Interviewer: How does a small protein hold on to a strand where charged side chains alternate with hydrophobic and polar ones? That is the problem posed by this site on a phage tail protein from Acetobacterium wieringae, and the candidate is a 63-residue minibinder.

The target is: MADSIIITTSKGREKLAKASVGAITLPAITQIGFGTGGHNIGTGEPTQPDPAATVVPGEVVKKDIESYTFPIATTVSILGILDQSEGNGHSISAYGLYDSAGDLIVLMHTVPSPKTAETRFERSINNAF

The starting binder is: MTIVTLTNRDGKVRVFELNSPLRRRSYRYRDGYFDIVEDDSNGSVLIQGTPVEDIESVEVEEV

This is the structural model for those sequences.
């Protein structure tokens, strides 16, 4: 029973392939989107993310990533924050990482987590290579 | 099952179930905050961060 599912999108995989031979310079991940889709409404279980997606399902906020770390050499951990004025009244169940060219590179579906004005919502996403 | 009951000085009460089949939650004190964090296979989310100065009590109960 999966509590979250993460993928690299088709666009992200295309860019990685091209960057591997220097055909492009790989654009940096710069933004995170927060959305309300990507789960089974009856059970809360995340559904398989669509590799062809270009936008986070049900996206309600898109903003700059707060920070990043490398917990191990091949994994980046990206932090995104919804402050007290953002995303209120929604249950967040989908997250996306966008690069500086505006393309969706990583898509994650999770069990839903409610956002209220009383909370600072901080999501970390571990993207392994 | 662990239940955390957070009572704020203003009288608001919040109750958190820490574990269920799809949800793994924990609590921590973090530089002036009391946090409820939920972990999953690919990261974590802070679902409640409360300044310690706003807290009347934290009760942790095993059921």
């Amino acid at each position: 029973m999966a509590d979250s599912i993460i993928i690299t999108t088709s666009k992200g995989r295309e860019k990685l392939a091209k960057a591997s031979v220097g055909a492009i310079t790989l654009p940096a991940i710069t933004q995170i989107g927060f959305g309300t889709g990507g789960h089974n409404i009856g059970t809360g279980e995340p559904t398989q993310p669509d590799p062809a997606a270009t936008v986070v399902p049900g996206e309600v906020v898109k903003k700059d990533i707060e920070s990043y770390t490398f917990p191990i050499a091949t994994t980046v951990s990206i932090l995104g924050i919804l402050d007290q004025s953002e995303g209120n009244g929604h249950s967040i169940s989908a997250y996306g990482l966008y690069d500086s060219a505006g393309d969706l590179i990583v898509l994650m579906h999770t069990v839903p987590s409610p956002k209220t004005a009383e909370t600072r919502f901080e999501r970390s996403i571990n993207n392994a290579f | 099952m662990t239940i955390v009951t957070l009572t704020n000085r203003d009288g608001k009460v919040r109750v958190f179930e820490l574990n269920s089949p799809l949800r793994r939650r924990s609590y921590r004190y973090r530089d002036g905050y009391f946090d409820i964090v939920e972990d999953d296979s690919n990261g974590s989310v802070l679902i409640q961060g409360t300044p310690v100065e706003d807290i009347e009590s934290v009760e942790v109960e095993e059921v």

Designer: The structures and the effects of each change are all computed, not measured. At the start, the binder's fifth strand pairs with the target's strand around Glu122 and Ser124. Binder loops meet the target's N-terminus and its loop at Val111, while binder Lys12 and Arg14 form salt bridges with target Glu118.

Interviewer: Does D10S/D40F/G49F weaken or strengthen the binder's grip?

Designer: It strengthens the predicted grip and becomes the running best. In the binder's fourth strand, Asp40 hydrogen-bonds to target Ser4 and pairs with Arg123; Phe40 instead lies against target Asp3, Thr110, Val111 and Arg123. In the fifth strand, Phe49 replaces a glycine with no steady contact, adding backbone pairing with target Arg120 and packing against it and Glu122. Loop residue Ser10 only grazes target Glu118. Greater burial may help, but the pose also shifts, costing binder Arg14 its salt bridge, and no replacement can be credited alone.

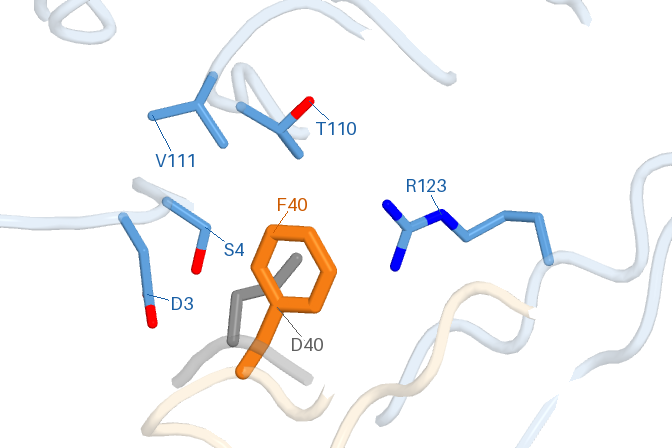
D40F, with the old side chain gray, the new one orange, and target Asp3, Ser4, Thr110, Val111 and Arg123 blue. These views use one predicted model apiece and draw its polar contacts as dashes; only those that persist from model to model count as bonds in the text.

Interviewer: What does L46D do to binding?

Designer: Decline, and a large one, in the prediction. Leu46, in the binder's fifth strand, rests against target Phe121 and Arg123, and the mutant has no reliable pose. Aspartate probably removes useful hydrophobic surface and puts a charge beside an aromatic ring.

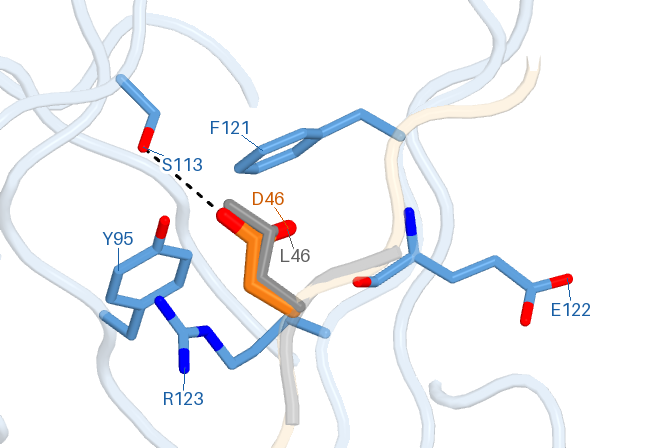
L46D with target Tyr95, Ser113, Phe121, Glu122 and Arg123.

Interviewer: How would L22Y/R23W/N42D change the interaction?

Designer: It would greatly weaken the modelled interaction, leaving no dependable placement. All three are binder loop positions. Leu22 nestles against target Met1, Glu45 and Val111, Arg23 hydrogen-bonds to target Ser113 and the Pro112 backbone, and Asn42 makes only glancing contacts. Two large rings might crowd this patch, and tryptophan cannot reproduce arginine's hydrogen bonding.

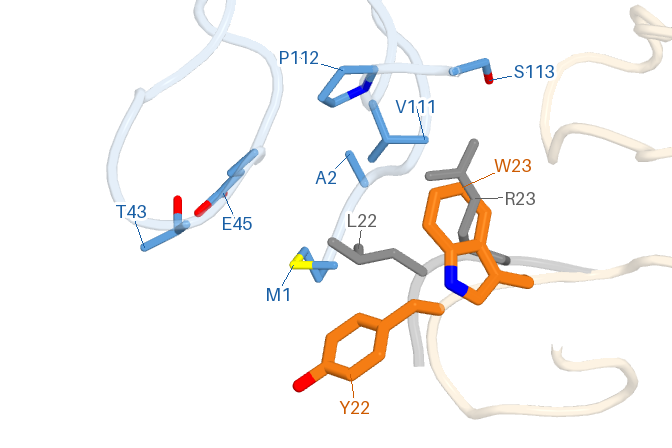
L22Y and R23W with target residues including Met1, Glu45, Val111, Pro112 and Ser113.

Interviewer: Is the grip tighter or looser with E38I/S44F?

Designer: Much looser, as predicted, with no trustworthy pose. Glu38, in the binder's fourth strand, only skims target Val111 and Ser113, while Ser44, in the fifth, hydrogen-bonds to the target's Asn126 backbone. Phenylalanine lacks that hydroxyl and is far bulkier, though either replacement could be responsible.

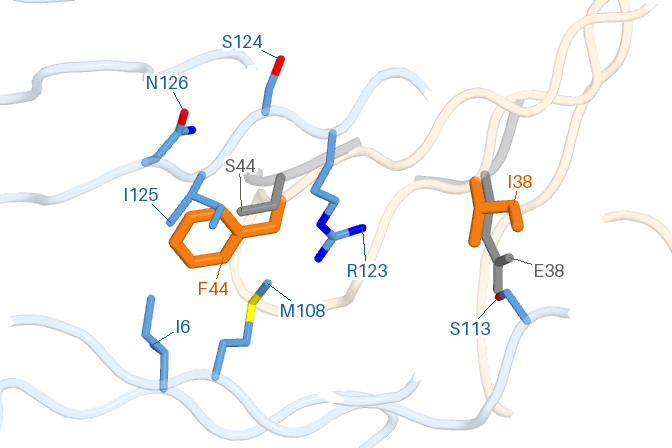
S44F and E38I with target residues including Ser113, Arg123, Ser124 and Asn126.

Interviewer: What is the verdict on K12H/S44T?

Designer: Decline, by the computation. In the binder's second strand, His12 trades lysine's salt bridge with target Glu118 for a hydrogen bond. Thr44 hydrogen-bonds to target Arg123 and packs along Ser124 to Asn126, but the bonds from binder positions 43 and 44 to Asn126 disappear. Either loss could matter.

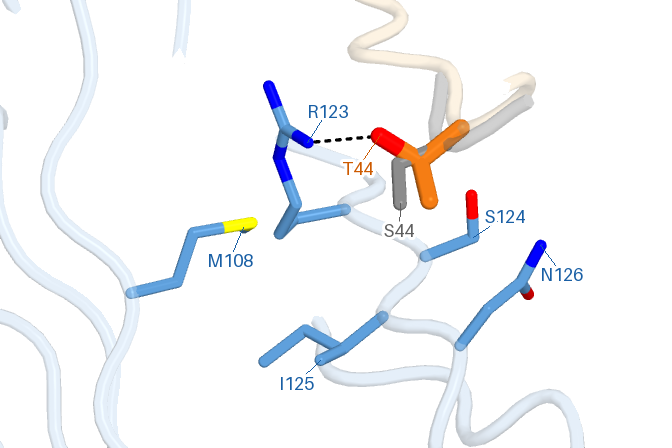
S44T with target Met108 and Arg123 through Asn126.

Interviewer: What would L22N/S41Q do to the interaction?

Designer: It would sharply weaken it in the model, and no pose is convincing. Asparagine puts a polar amide where binder Leu22 meets target Met1 and Val111. Binder loop residue Ser41 hydrogen-bonds to target Asp3 through both backbone and side chain, an arrangement that the longer glutamine may disturb.

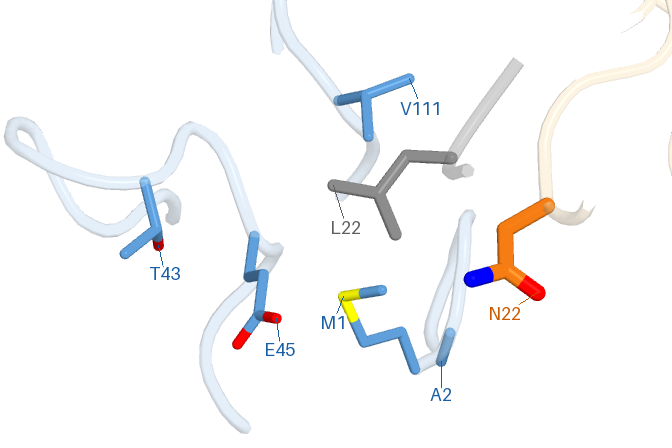
L22N, laid onto the earlier design's pose, with target Met1, Ala2, Thr43, Glu45 and Val111.

Interviewer: Does R14Y/R23I/S41N firm up the hold or loosen it?

Designer: It loosens the predicted hold drastically, leaving the placement uncertain. Arg14, in the binder's second strand, only brushes target Thr116, Glu118 and Thr119. Isoleucine cannot make binder Arg23's hydrogen bonds, and Asn41 may fit target Asp3 less well than serine. These effects cannot be separated.

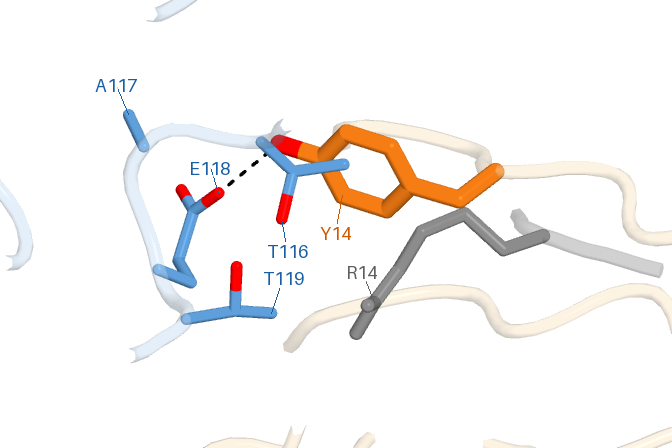
R14Y with target Thr116 through Thr119.

Interviewer: And R14V/P21V?

Designer: Decline, a steep one, with no credible pose computed. Binder Arg14 has just those light contacts, and loop residue Pro21 hardly reaches target Met1. The contacts do not explain so large an effect.

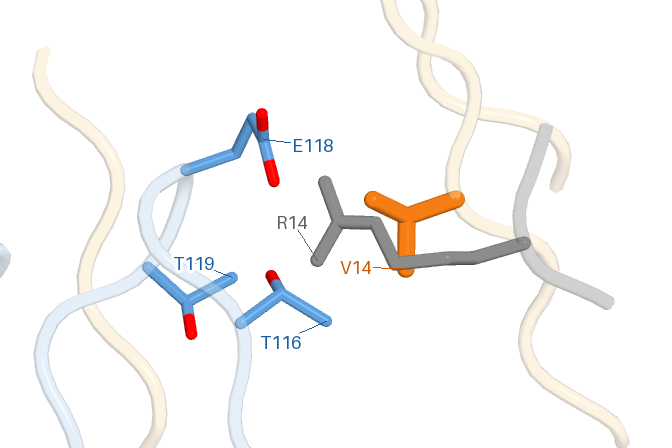
R14V with target Thr116, Glu118 and Thr119.

Interviewer: How would L22D/S41D/Q48L affect the interaction?

Designer: It is expected to weaken it severely, and the binder finds no settled position. Aspartates at binder positions 22 and 41 could repel target Glu45 and Asp3, respectively. Gln48, in the binder's fifth strand, leans on target Phe121; leucine might suit that ring, but its own effect is hidden.

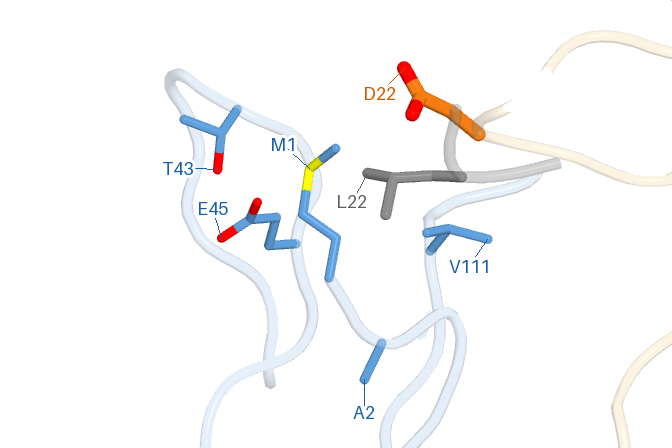
L22D, laid onto the earlier design's pose, with target Met1, Ala2, Thr43, Glu45 and Val111.

Interviewer: Does R14N/L46M strengthen or weaken the grip?

Designer: It greatly weakens the modelled grip, with no reliable pose. Methionine keeps binder position 46 hydrophobic, but may fit target Phe121 and Arg123 less snugly than leucine. The binder also loses the charge of lightly contacting Arg14, so methionine cannot be judged alone.

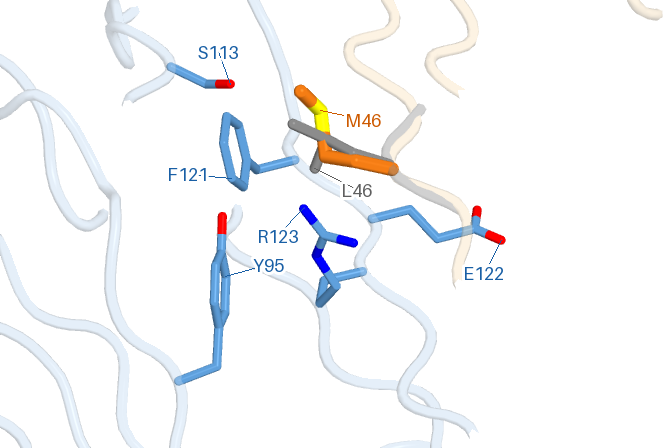
L46M with target Tyr95, Ser113, Phe121, Glu122 and Arg123.

Interviewer: Which word describes binding with R9K/K12Y?

Designer: Improvement, as predicted, and this becomes the running best. Binder loop position 9 has no steady contact before or after. Tyr12 gives up lysine's salt bridge but packs against target Thr116 as well as Glu118. Binder Phe49 also reaches target Phe121, and Pro51 reaches Arg120. Broader packing may explain the gain, though neither replacement is isolated.

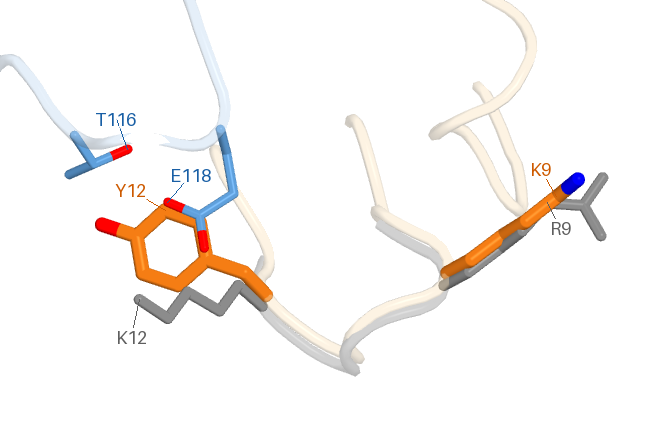
K12Y and R9K with target Thr116 and Glu118.

Interviewer: How would the interaction respond to R14K/L22Q?

Designer: It would be far weaker in the prediction, without a dependable pose. Lysine keeps the charge of binder Arg14, which now only grazes target Thr119. Glutamine brings polarity to binder Leu22's contact with target Met1 and Val111. Either could be the cause.

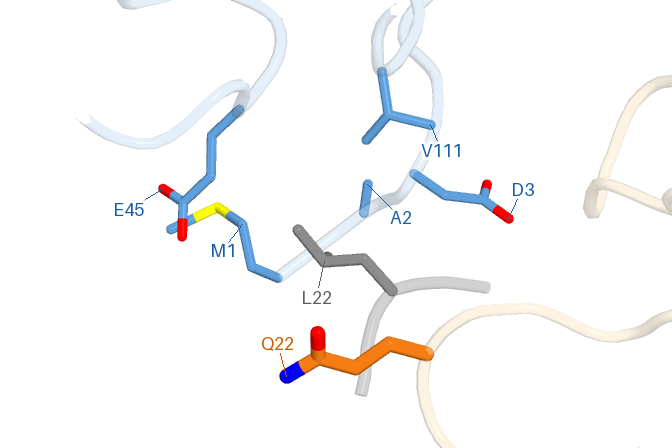
L22Q with target Met1, Ala2, Asp3, Glu45 and Val111.

Interviewer: Does R14M alone tighten or loosen the grip?

Designer: It loosens the computed grip greatly, and the placement becomes unreliable. A faint contact with target Thr119 does not explain why binder Arg14 matters so much. Still, losing it is enough by itself, so the other mutants that replace it say little about their accompanying replacements.

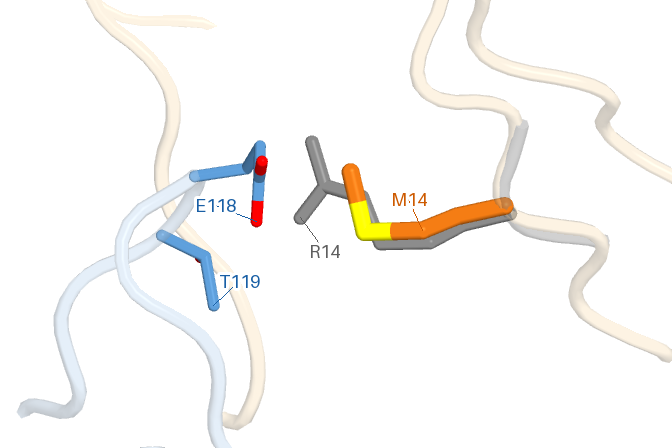
R14M, laid onto the earlier design's pose, with target Glu118 and Thr119.

Interviewer: Can you sum up G43N?

Designer: Decline, and the predicted drop is large. At the start of the binder's fifth strand, Asn43 keeps glycine's backbone hydrogen bond to target Asn126. Binder Ser44 switches its bond from target Asn126 to Arg123, and binder Arg24 gains a salt bridge with target Asp3. Glycine may allow a backbone shape that suits this end of the strand.

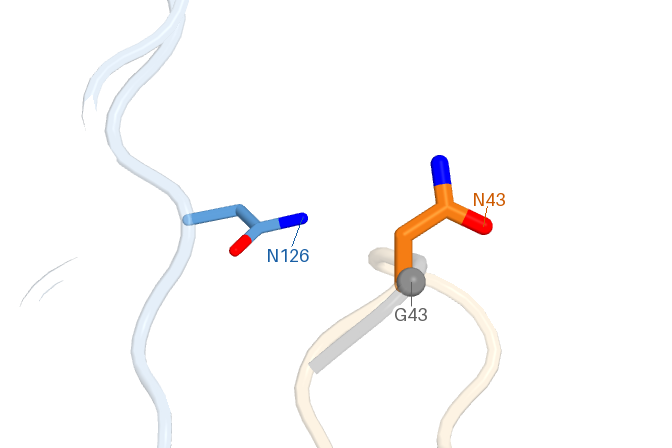
G43N with target Asn126.

Interviewer: What would Y12E/F40M change?

Designer: It would weaken the predicted interaction. Binder Glu12 hydrogen-bonds to target Thr116 but places a negative charge near Glu118. Binder Met40 touches target Ser4 and loses phenylalanine's contact with Val111. Binder Asn8 and Ser10 gain hydrogen bonds to target Glu118, while packing along target Arg120 to Glu122 thins. Repulsion and poorer packing are both plausible causes.

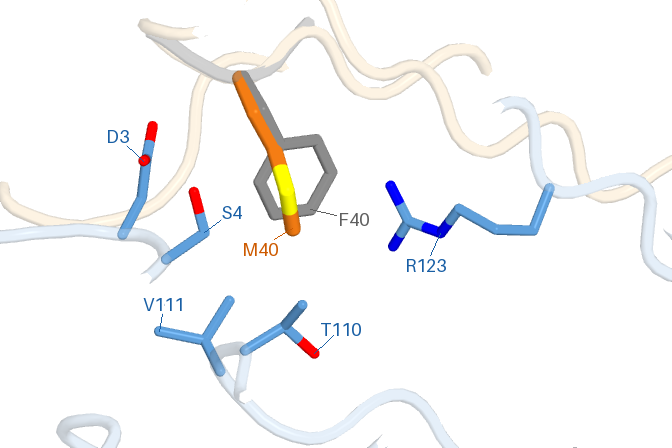
F40M with target Asp3, Ser4, Thr110, Val111 and Arg123.

Interviewer: Is the grip stronger or weaker with D35I?

Designer: Stronger, in the model, making this the running best. Position 35, in the binder's fourth strand, has no steady target contact with either residue. Elsewhere, binder Ser10 gains a hydrogen bond to target Glu118 and Pro21 packs against Met1, while other contacts fade. Isoleucine favors strands and might steady the fold, but the contacts give no clear explanation.

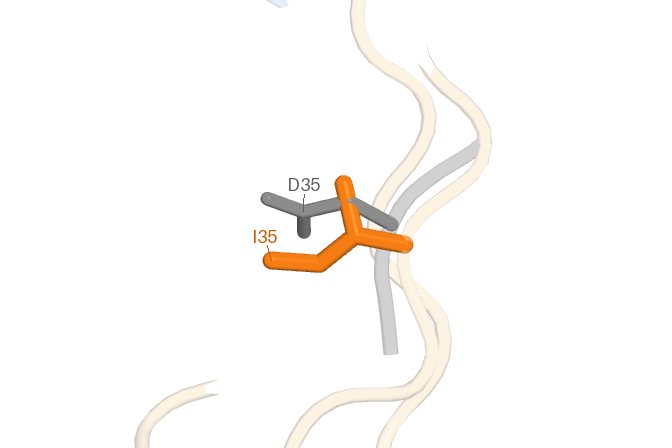
D35I, with no target residue close enough to be drawn.

Interviewer: What verdict fits the effect of V52I?

Designer: None, essentially, in predicted binding, so it is not kept. Neither side chain at this binder loop position steadily touches the target. Binder Val45 gains a backbone hydrogen bond to target Arg123, with no evident benefit.

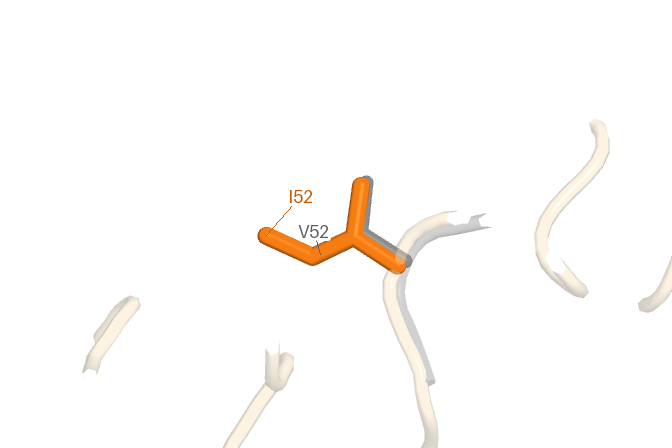
V52I, with no target residue close enough to be drawn.

Interviewer: How would Y12K/F49D alter the interaction?

Designer: It would strengthen the modelled interaction, and both replacements are kept. Binder Asp49 retains phenylalanine's backbone pairing and packing and adds a salt bridge with target Arg120, although it lies near the like charge of Glu122. Binder Arg30 gains a salt bridge with Glu122, which may offset that. The restored Lys12 packs against target Glu118 without tyrosine's contact to Thr116. Charge matching is a plausible reason, but the two replacements are not separated.

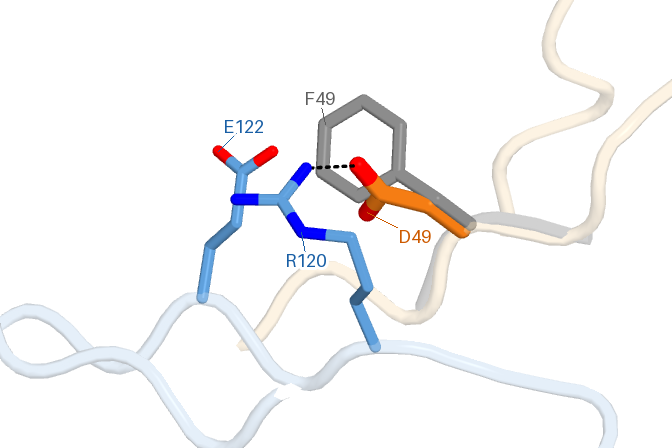
F49D with target Arg120 and Glu122.

Interviewer: Which design comes out best overall?

Designer: That one. It differs from the start by R9K/D10S/D35I/D40F/G49D, with far better predicted binding and a confidently modelled interface.

Its sequence is: MTIVTLTNKSGKVRVFELNSPLRRRSYRYRDGYFIIVEDFSNGSVLIQDTPVEDIESVEVEEV

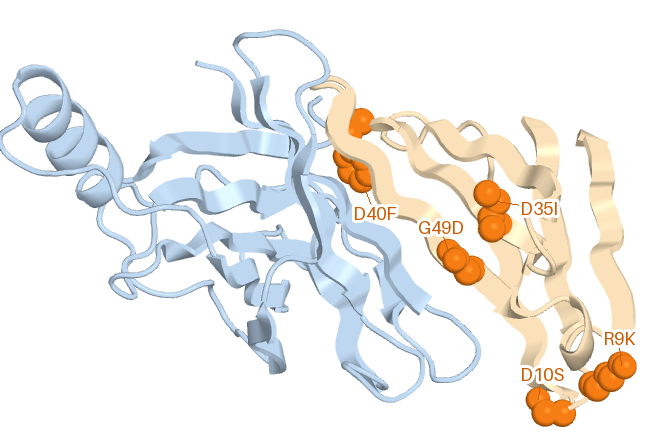
The whole final complex, with the target pale blue, the binder pale orange, and side chains that differ from the start as orange spheres.

Interviewer: What does this target want from a binder?

Designer: The predictions favor a strand, binder positions 43 to 49, running along target Arg120 to Asn126. Glycine at 43 and hydrophobic leucine at 46 have the clearest support, alongside a small hydroxyl at 44. Binder Asp49 and Arg30 offer complementary charges to target Arg120 and Glu122.

Around that strand, they favor binder Phe40 and hydrophobic Leu22 against target Val111, Ser41 bonding to target Asp3, Arg23 bonding to the Pro112 backbone, and lysine or tyrosine at 12 beside target Glu118. These preferences come from combined replacements and are less certain. Binder Arg14 and Ile35 are also favored, for reasons the contacts leave open.

The predictions argue against aspartate at binder position 46, asparagine at 43 and replacing Arg14. More tentatively, they discourage bulk at 44, polar residues at 22, and acids facing target Asp3 or Glu118.